# Reading a minibinder interface, mutation by mutation

The target is an Ig-like domain-containing protein from Mycobacterium.

Target sequence: MMLSRASAGFVAAFAITALAAPEPTAHADGLEFFQTPSGNIGCGIGPMEGSAFAGCEIREHSYPLPPRPSPCMGAWGSRISMHQGAPAQMTCHSDTILGTGYPVLQYGQSRSFNSITCESQESGITCTDHSTGHYFRLSRDAYELH

Starting binder, the first template: MFEERLEEALRNPDPEERYRRLKEIFDEMFEALNDPSVSPEEKEEIRQLMRRYLYKHPKEPALKPYKLFMGI

This is the structural model for those sequences.
């Protein structure tokens, strides 16, 4: 006649791994500015009216300049930009965006927004739109627009 | 209004506090440009305001990075 179960007690031993805080995802979707370790190149990546943008400016370079467009009344040869879905372009600009103490993107590190990734290497910055294959590279000695 | 807040921030004599306030206001304007609930007319007013302050205050460190996104 009828039932007595002895219940073994549960021992929960998980306390050590519960220290991880959730990472804020808003920073991955937001505006970021950064620079190379030397500070010679500064960049921004982030949203652009429902799409994405990456751009970089270089302080010192030795590469030959592309022809200045006739409408360009400002500085030429130091800034490259890329809108998601379009080829990279050299852009006319006013004053420099450099010298503001941006966070350093160490060599081998990257930042992404939407389909665009920018990576820092000793050879310079590369920003690639993985949805199209468009990209640019920027260094003291050379640039590439694609 | 953003313009009134910008003028108040620019009058702050402390460079570090001025930097923080200007950055906060410009970050908010940039977020509004990327907010689909904001009308195209209001976005254009915000762009014009941002451009005006970027041209008039070229030495303010908080504003410089926004030149990249504004194409200036």
């Amino acid at each position: 006649m009828m039932l007595s179960r002895a219940s073994a007690g549960f021992v929960a031993a998980f306390a050590i791994t519960a220290l991880a805080a959730p990472e804020p995802t808003a920073h991955a979707d937001g505006l970021e500015f950064f620079q190379t370790p030397s500070g010679n190149i500064g960049c921004g990546i982030g949203p652009m009216e429902g799409s994405a943008f990456a751009g970089c400016e270089i302080r010192e370079h030795s590469y030959p300049l592309p022809p200045r467009p006739s409408p360009c009344m400002g500085a030429w040869g130091s800034r490259i930009s890329m809108h998601q879905g379009a080829p990279a372009q050299m852009t006319c600009h006013s004053d420099t965006i450099l010298g503001t103490g941006y966070p350093v993107l160490q060599y081998g590190q990257s930042r992404s927004f939407n389909s665009i990734t920018c990576e820092s290497q000793e050879s310079g910055i590369t920003c690639t739109d993985h949805s199209t294959g468009h990209y640019f590279r920027l260094s003291r000695d050379a640039y590439e627009l694609h | 209004m953003f313009e009134e807040r910008l003028e108040e921030a620019l009058r702050n004599p402390d460079p570090e506090e001025r930097y923080r306030r200007l950055k906060e206001i410009f970050d908010e304007m940039f977020e509004a440009l990327n907010d689909p609930s904001v009308s195209p007319e209001e976005k254009e007013e915000i762009r014009q305001l941002m451009r005006r302050y970027l041209y008039k205050h070229p030495k303010e460190p908080a504003l410089k990075p926004y030149k990249l996104f504004m194409g200036i």

All structures and effects here are predictions from models, and none has been checked by experiment.

## Helix 4 and the contacts with target Glu49

Round 1. Binder Arg47 forms a salt bridge with target Glu49, while binder Phe69 lies against target Leu31, Phe33, Gly44, Ile45, Gly46, Met48 and Phe53. What follows from R47A with F69Y?

Result: The calculation strongly disfavors the pair, and no reliable binding mode emerges. Removing a charge or adding a hydroxyl to a nonpolar site could be responsible.

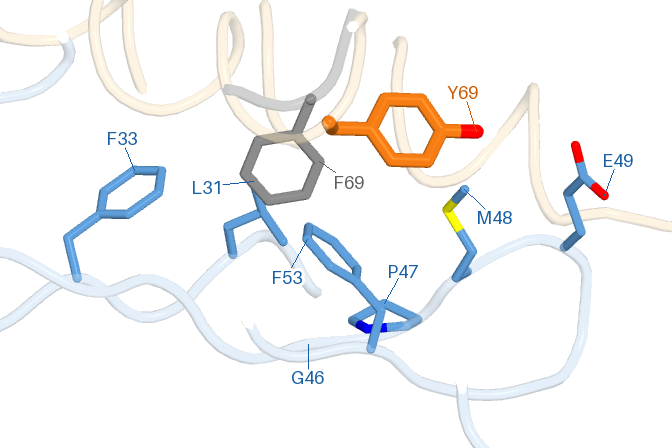
F69Y near target Leu31, Phe33 and Phe53, with the old side chain gray, the new one orange and target residues blue. Each close-up shows one of several predicted models, with close polar atoms joined by dashes; some don't hold up in repeat predictions, and the text doesn't count them.

Round 2. Binder Pro65 rests on target Phe33 and Tyr102, and the backbone of binder Ile72 hydrogen-bonds to target Arg79. How do P65F and I72L fare?

Result: They are predicted to be highly deleterious, leaving the binder's placement uncertain. Phenylalanine may be too bulky at 65.

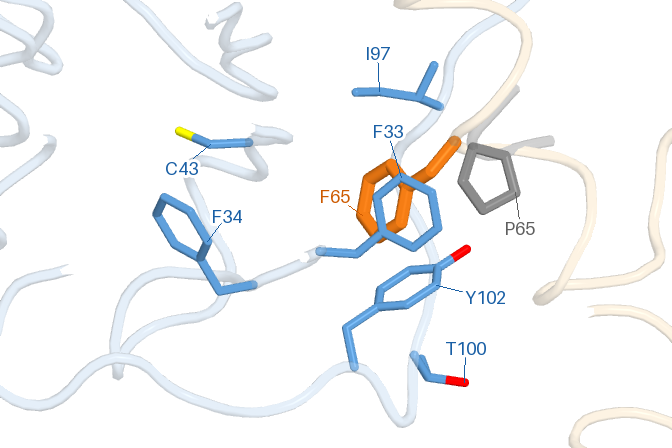
P65F beside target Phe33 and Tyr102.

Round 3. Binder Arg47 and Lys67 pair with target Glu49 and Asp95, respectively, and Lys67's backbone bonds to target Arg79. What about R47Q with K67Q?

Result: The combination is heavily disfavored, with no dependable complex. Neutral glutamine cannot form either salt bridge, which may explain it.

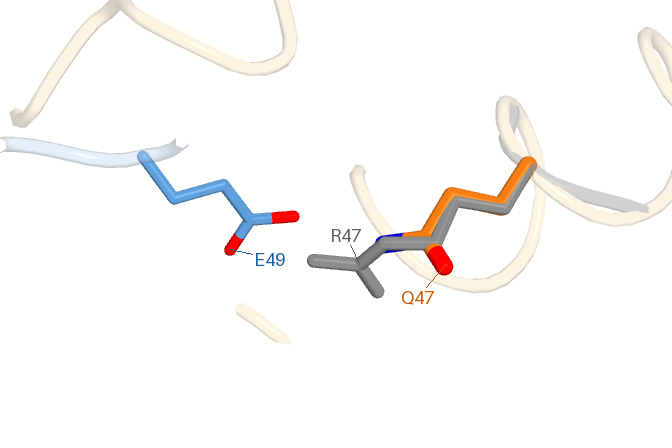
R47Q near target Glu49, overlaid on the template's pose.

Round 4. Binder Leu33 only grazes target Glu49, and binder Ile72 bonds to target Arg79. What do L33Y and I72L do?

Result: A deleterious effect is predicted. Leu72 keeps the backbone bond and Tyr33 hydrogen-bonds to Glu49, but binder Arg47 loses its salt bridge there. Binder Glu31 also nears target Asp29, a potentially repulsive pairing.

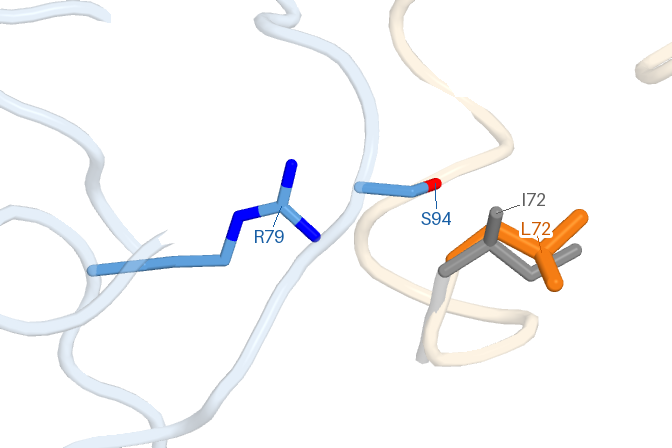
I72L beside target Arg79 and Ser94.

Round 5. Binder Leu33 and Pro58 lightly brush target Glu49 and Asp95, respectively. How do L33R and P58A compare with the template?

Result: They are predicted to be neutral. Arg33 gains a salt bridge to Glu49, perhaps offset as binder Glu31 approaches target Asp29 and binder Lys64 leaves target Thr100.

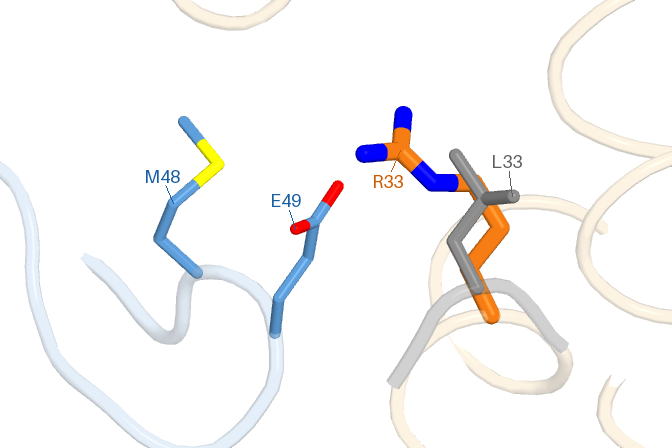
L33R beside target Met48 and Glu49.

## The hydrophobic patch and the loop around target Ile97

Round 6. Binder Lys64 touches target Thr100 and bonds to the backbone of target Leu98, while binder Phe69 covers the hydrophobic patch. What happens with K64L and F69W?

Result: The calculation strongly disfavors them. Leu64 touches target Ile97 but has no side-chain hydrogen bond to offer. Trp69 bonds to the backbone of target Pro47 yet contacts only Leu31, Met48 and Phe53 of the patch, suggesting poor seating.

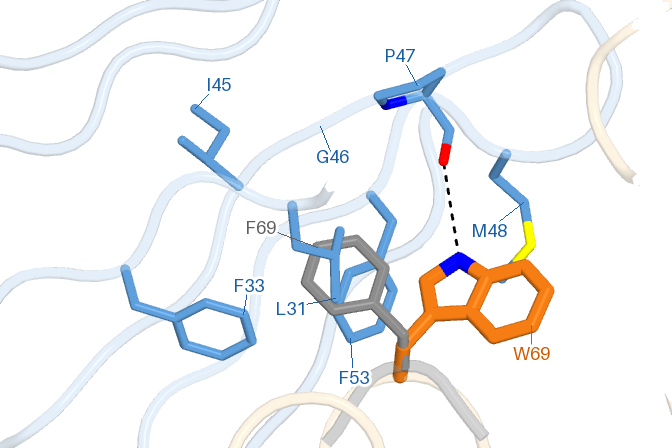
F69W among target Leu31, Pro47, Met48 and Phe53.

Round 7. Binder Tyr66 leans on target Leu31, next to Phe69 in the patch. What is the effect of Y66F with F69L?

Result: It is predicted to be severely deleterious. Phe66 retains its contact, but Leu69 misses target Phe33 and Gly44 through Gly46, probably because it is too small.

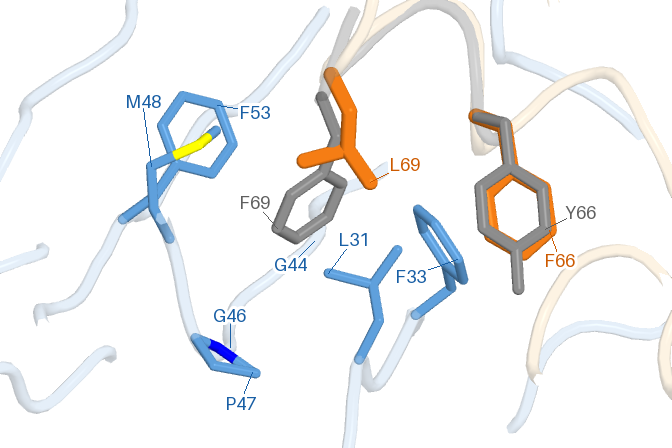
F69L and Y66F near target Leu31, Phe33 and Phe53.

Round 8. Binder Lys64 meets target Leu98 and Thr100, and binder Pro65 meets target Phe33 and Tyr102. How do K64S and P65G fare?

Result: The calculation favors this pair, which becomes the template. Ser64 hydrogen-bonds to the backbone of target Ile97, and Gly65's backbone bonds to Tyr102. Binder Lys67 adds a bond to the backbone of target Thr96. Smaller residues may let the helix settle against this loop, though neither mutation is tested alone.

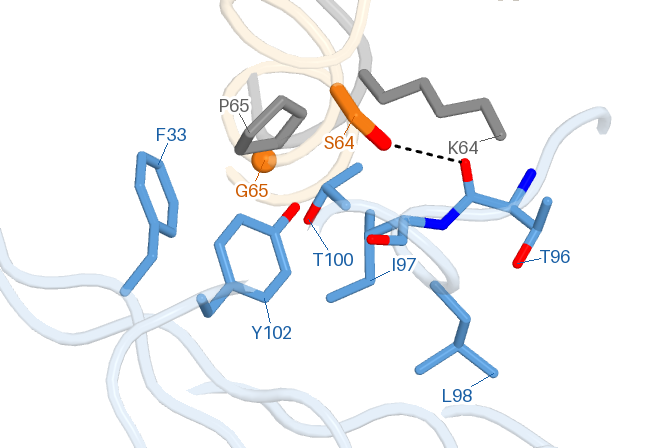
K64S and P65G beside target Ile97, Thr100 and Tyr102.

Round 9. Binder Asn34 touches target Pro47 and bonds to the backbone of target Glu49, while binder Ser64 bonds to target Ile97. What do N34S and S64R bring?

Result: They are predicted to be deleterious. Ser34 makes little contact, and Arg64 bonds to target Leu98 instead, as lysine did. A long side chain may undo the close fit.

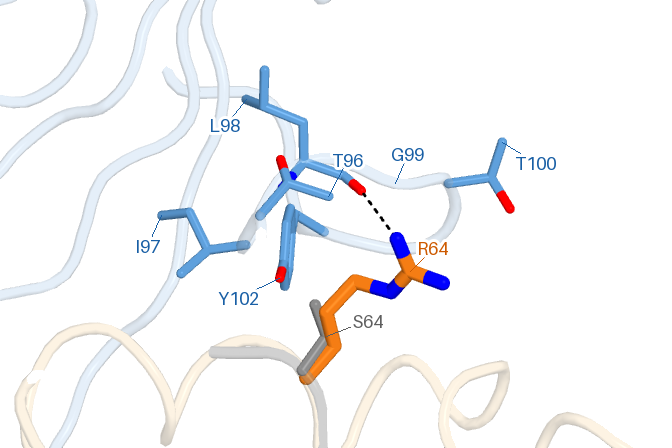
S64R beside target Ile97, Leu98 and Thr100.

## Helices 2 and 4 and the binder's C-terminus

Round 10. Binder Glu31 skims target His27 through Asp29, and binder Ile72 bonds to target Arg79. What about E31L with I72L?

Result: The predicted effect is neutral. Leu72 keeps its bond, and the new leucine at 31 nestles against target Ala26 through Ala28. Binder Phe30 and Asn34 leave target Pro47, possibly cancelling the gain.

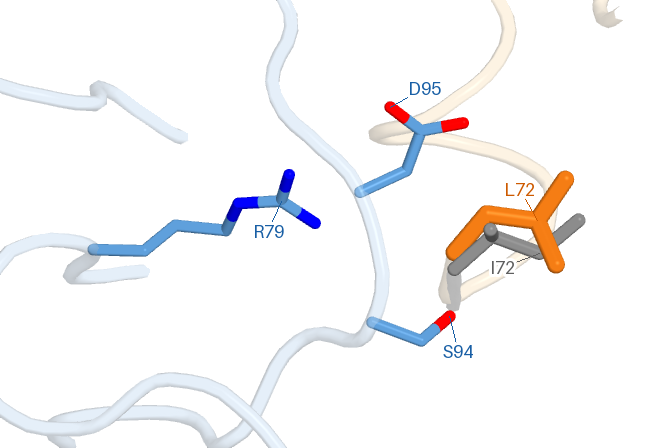
I72L near target Arg79, Ser94 and Asp95.

Round 11. Binder Tyr66 now contacts target Leu31 and Phe33, both also touched by binder Phe69. How do Y66K and F69M fare?

Result: Both rings go, the pair is strongly disfavored, and no convincing pose is found. Flexible chains, one charged, probably cover this nonpolar surface poorly.

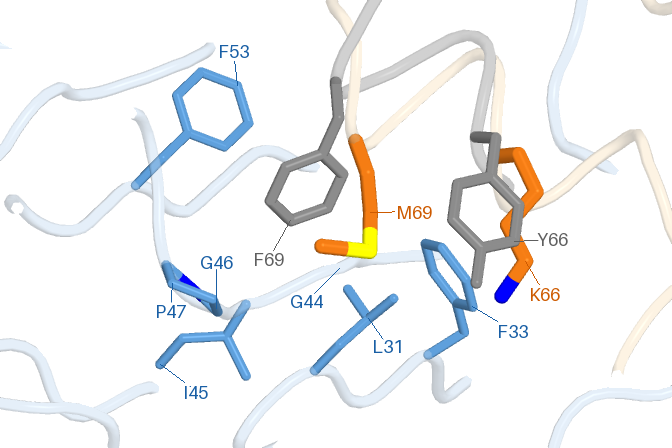
F69M and Y66K near target Leu31 and Phe33, overlaid on the template's pose.

Round 12. Binder Lys67 engages target Asp95 and Thr96, and binder Phe69 occupies the patch. What follows from K67E with F69Y?

Result: The prediction is highly deleterious, without a reliable complex. Glu67 would likely repel Asp95, although tyrosine at 69 could also contribute.

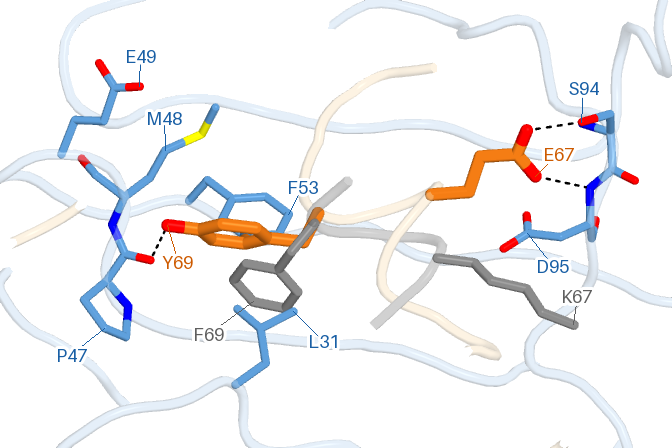
F69Y and K67E near target Phe53 and Asp95.

Round 13. Binder Leu33 hardly reaches target Glu49, whereas binder Tyr66 lies on target Leu31 and Phe33. What do L33V and Y66R do?

Result: The calculation heavily disfavors them and cannot place the binder confidently. Putting a charge at 66, against hydrophobic residues, is the likelier cause.

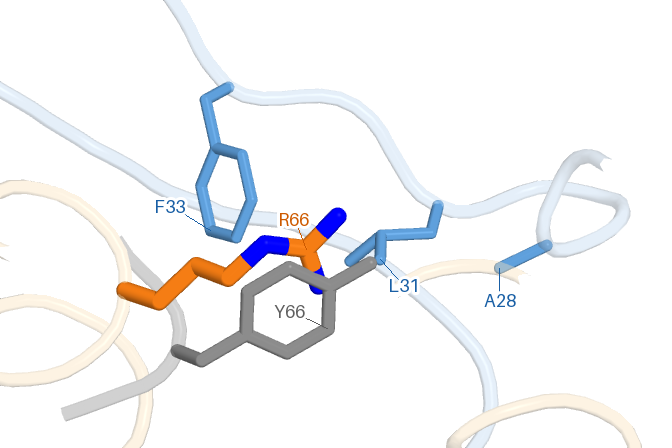
Y66R near target Leu31 and Phe33, overlaid on the template's pose.

Round 14. Binder Phe30 contacts target Ala28, Leu31 and Pro47, and binder Ile72 bonds to target Arg79. What about F30M with I72K?

Result: They are predicted to be strongly deleterious. The binder shifts, Met30 keeps only Leu31, and Lys72 finds no stable partner. Lost ring packing or repulsion from Arg79 could be involved.

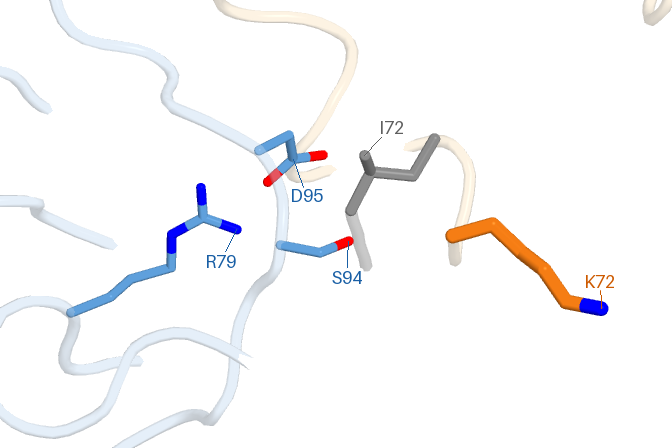
I72K near target Arg79, Ser94 and Asp95.

Round 15. Binder Ser64 engages target Ile97 and Thr100, while binder Ile72 bonds to target Arg79. How do S64T and I72V compare?

Result: The calculation is indifferent. Thr64 touches Ile97 without the hydrogen bond, while Val72's backbone bonds to target Ser94 and Asp95, perhaps an even trade.

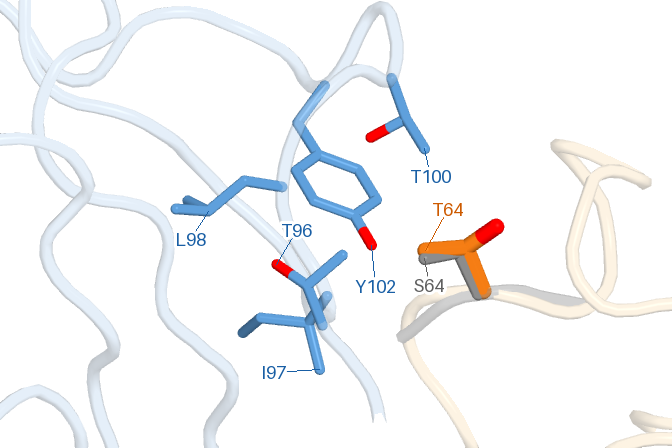
S64T beside target Ile97 and Thr100.

## The aromatic site and its neighbors

Round 16. Binder Pro61 rests on target Thr100, and binder Phe69 spans the patch. What happens with P61L and F69I?

Result: A large deleterious effect is predicted. The pose moves and Leu61 has no lasting contact. Ile69, like leucine, reaches only target Leu31, Met48 and Phe53, again suggesting an underfilled site.

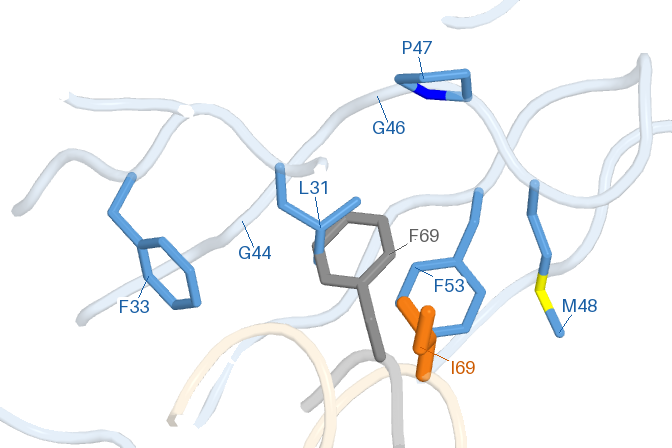
F69I among target Leu31, Met48 and Phe53.

Round 17. Binder Tyr66 contacts target Leu31 and Phe33, and binder Leu68 contacts target Gly44, Phe53, Gly55, Arg79 and Ile97. How do Y66F and L68A fare?

Result: The calculation disfavors them. The binder shifts, and Phe66 keeps its partners while Ala68 retains only Ile97. Lost bulk at 68 probably matters most.

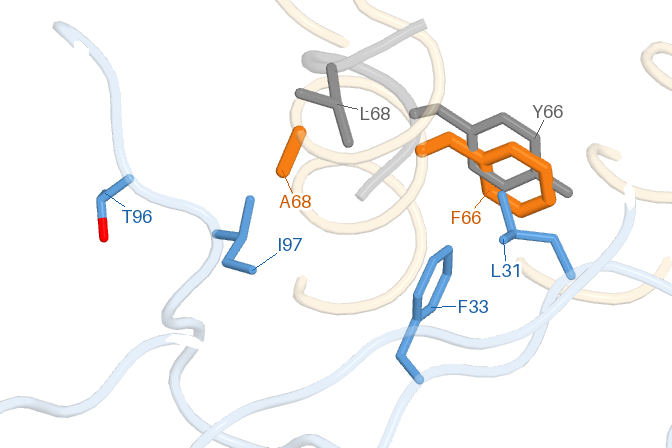
L68A and Y66F near target Leu31, Phe33 and Ile97, with the old binder overlaid on the new pose.

Round 18. Binder Asn34 engages target Pro47 and Glu49, and binder Phe69 covers the patch. What is the effect of N34S with F69W?

Result: The pair is predicted to be beneficial and becomes the template. Trp69 keeps all of phenylalanine's partners and adds a hydrogen bond to the Pro47 backbone. Ser34 has no steady contact, and binder Arg47 loses its salt bridge. Each mutation appeared earlier in a disfavored pair, so context seems important: Ser64 and Gly65 may help tryptophan seat fully.

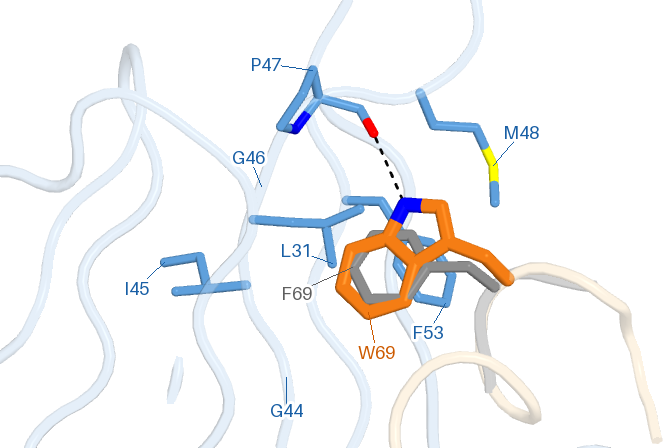
F69W among target Leu31, Gly44, Pro47 and Phe53.

## What this target wants

The best design carries N34S, K64S, P65G and F69W. The calculation favors it greatly over the start and models its interface confidently.

Final binder: MFEERLEEALRNPDPEERYRRLKEIFDEMFEALSDPSVSPEEKEEIRQLMRRYLYKHPKEPALSGYKLWMGI

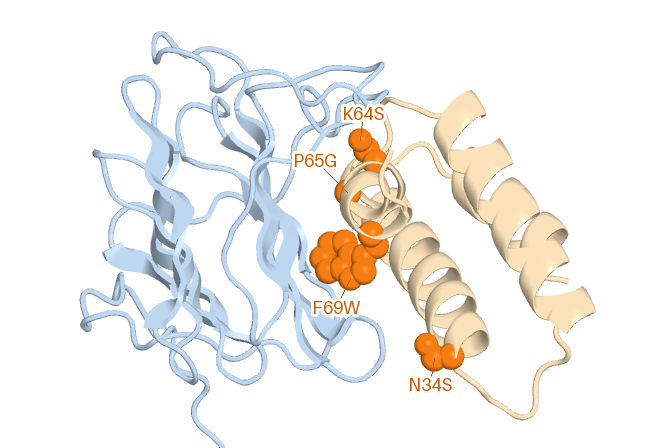
The final complex, with the target pale blue, the binder pale orange and changed side chains as orange spheres.

The predictions favor an interface carried by binder helix 4. Position 69 suits a large aromatic ring over target Leu31, Phe33 and Phe53: phenylalanine, or tryptophan in a suitable setting. Its favored neighbors are an aromatic at 66, leucine at 68 and a positive charge at 67 facing target Asp95. Small residues at 64 and 65 allow hydrogen bonds to target Ile97 and Tyr102. Binder Phe30 and Pro61 supply flanking contacts, while salt bridges to target Glu49 appear dispensable.

The predictions argue against aliphatic residues or tyrosine at 69, charge at 66, losing the positive charge at 67, alanine at 68 and bulk at 64 or 65. Because every mutation comes paired with another, these preferences remain inferences.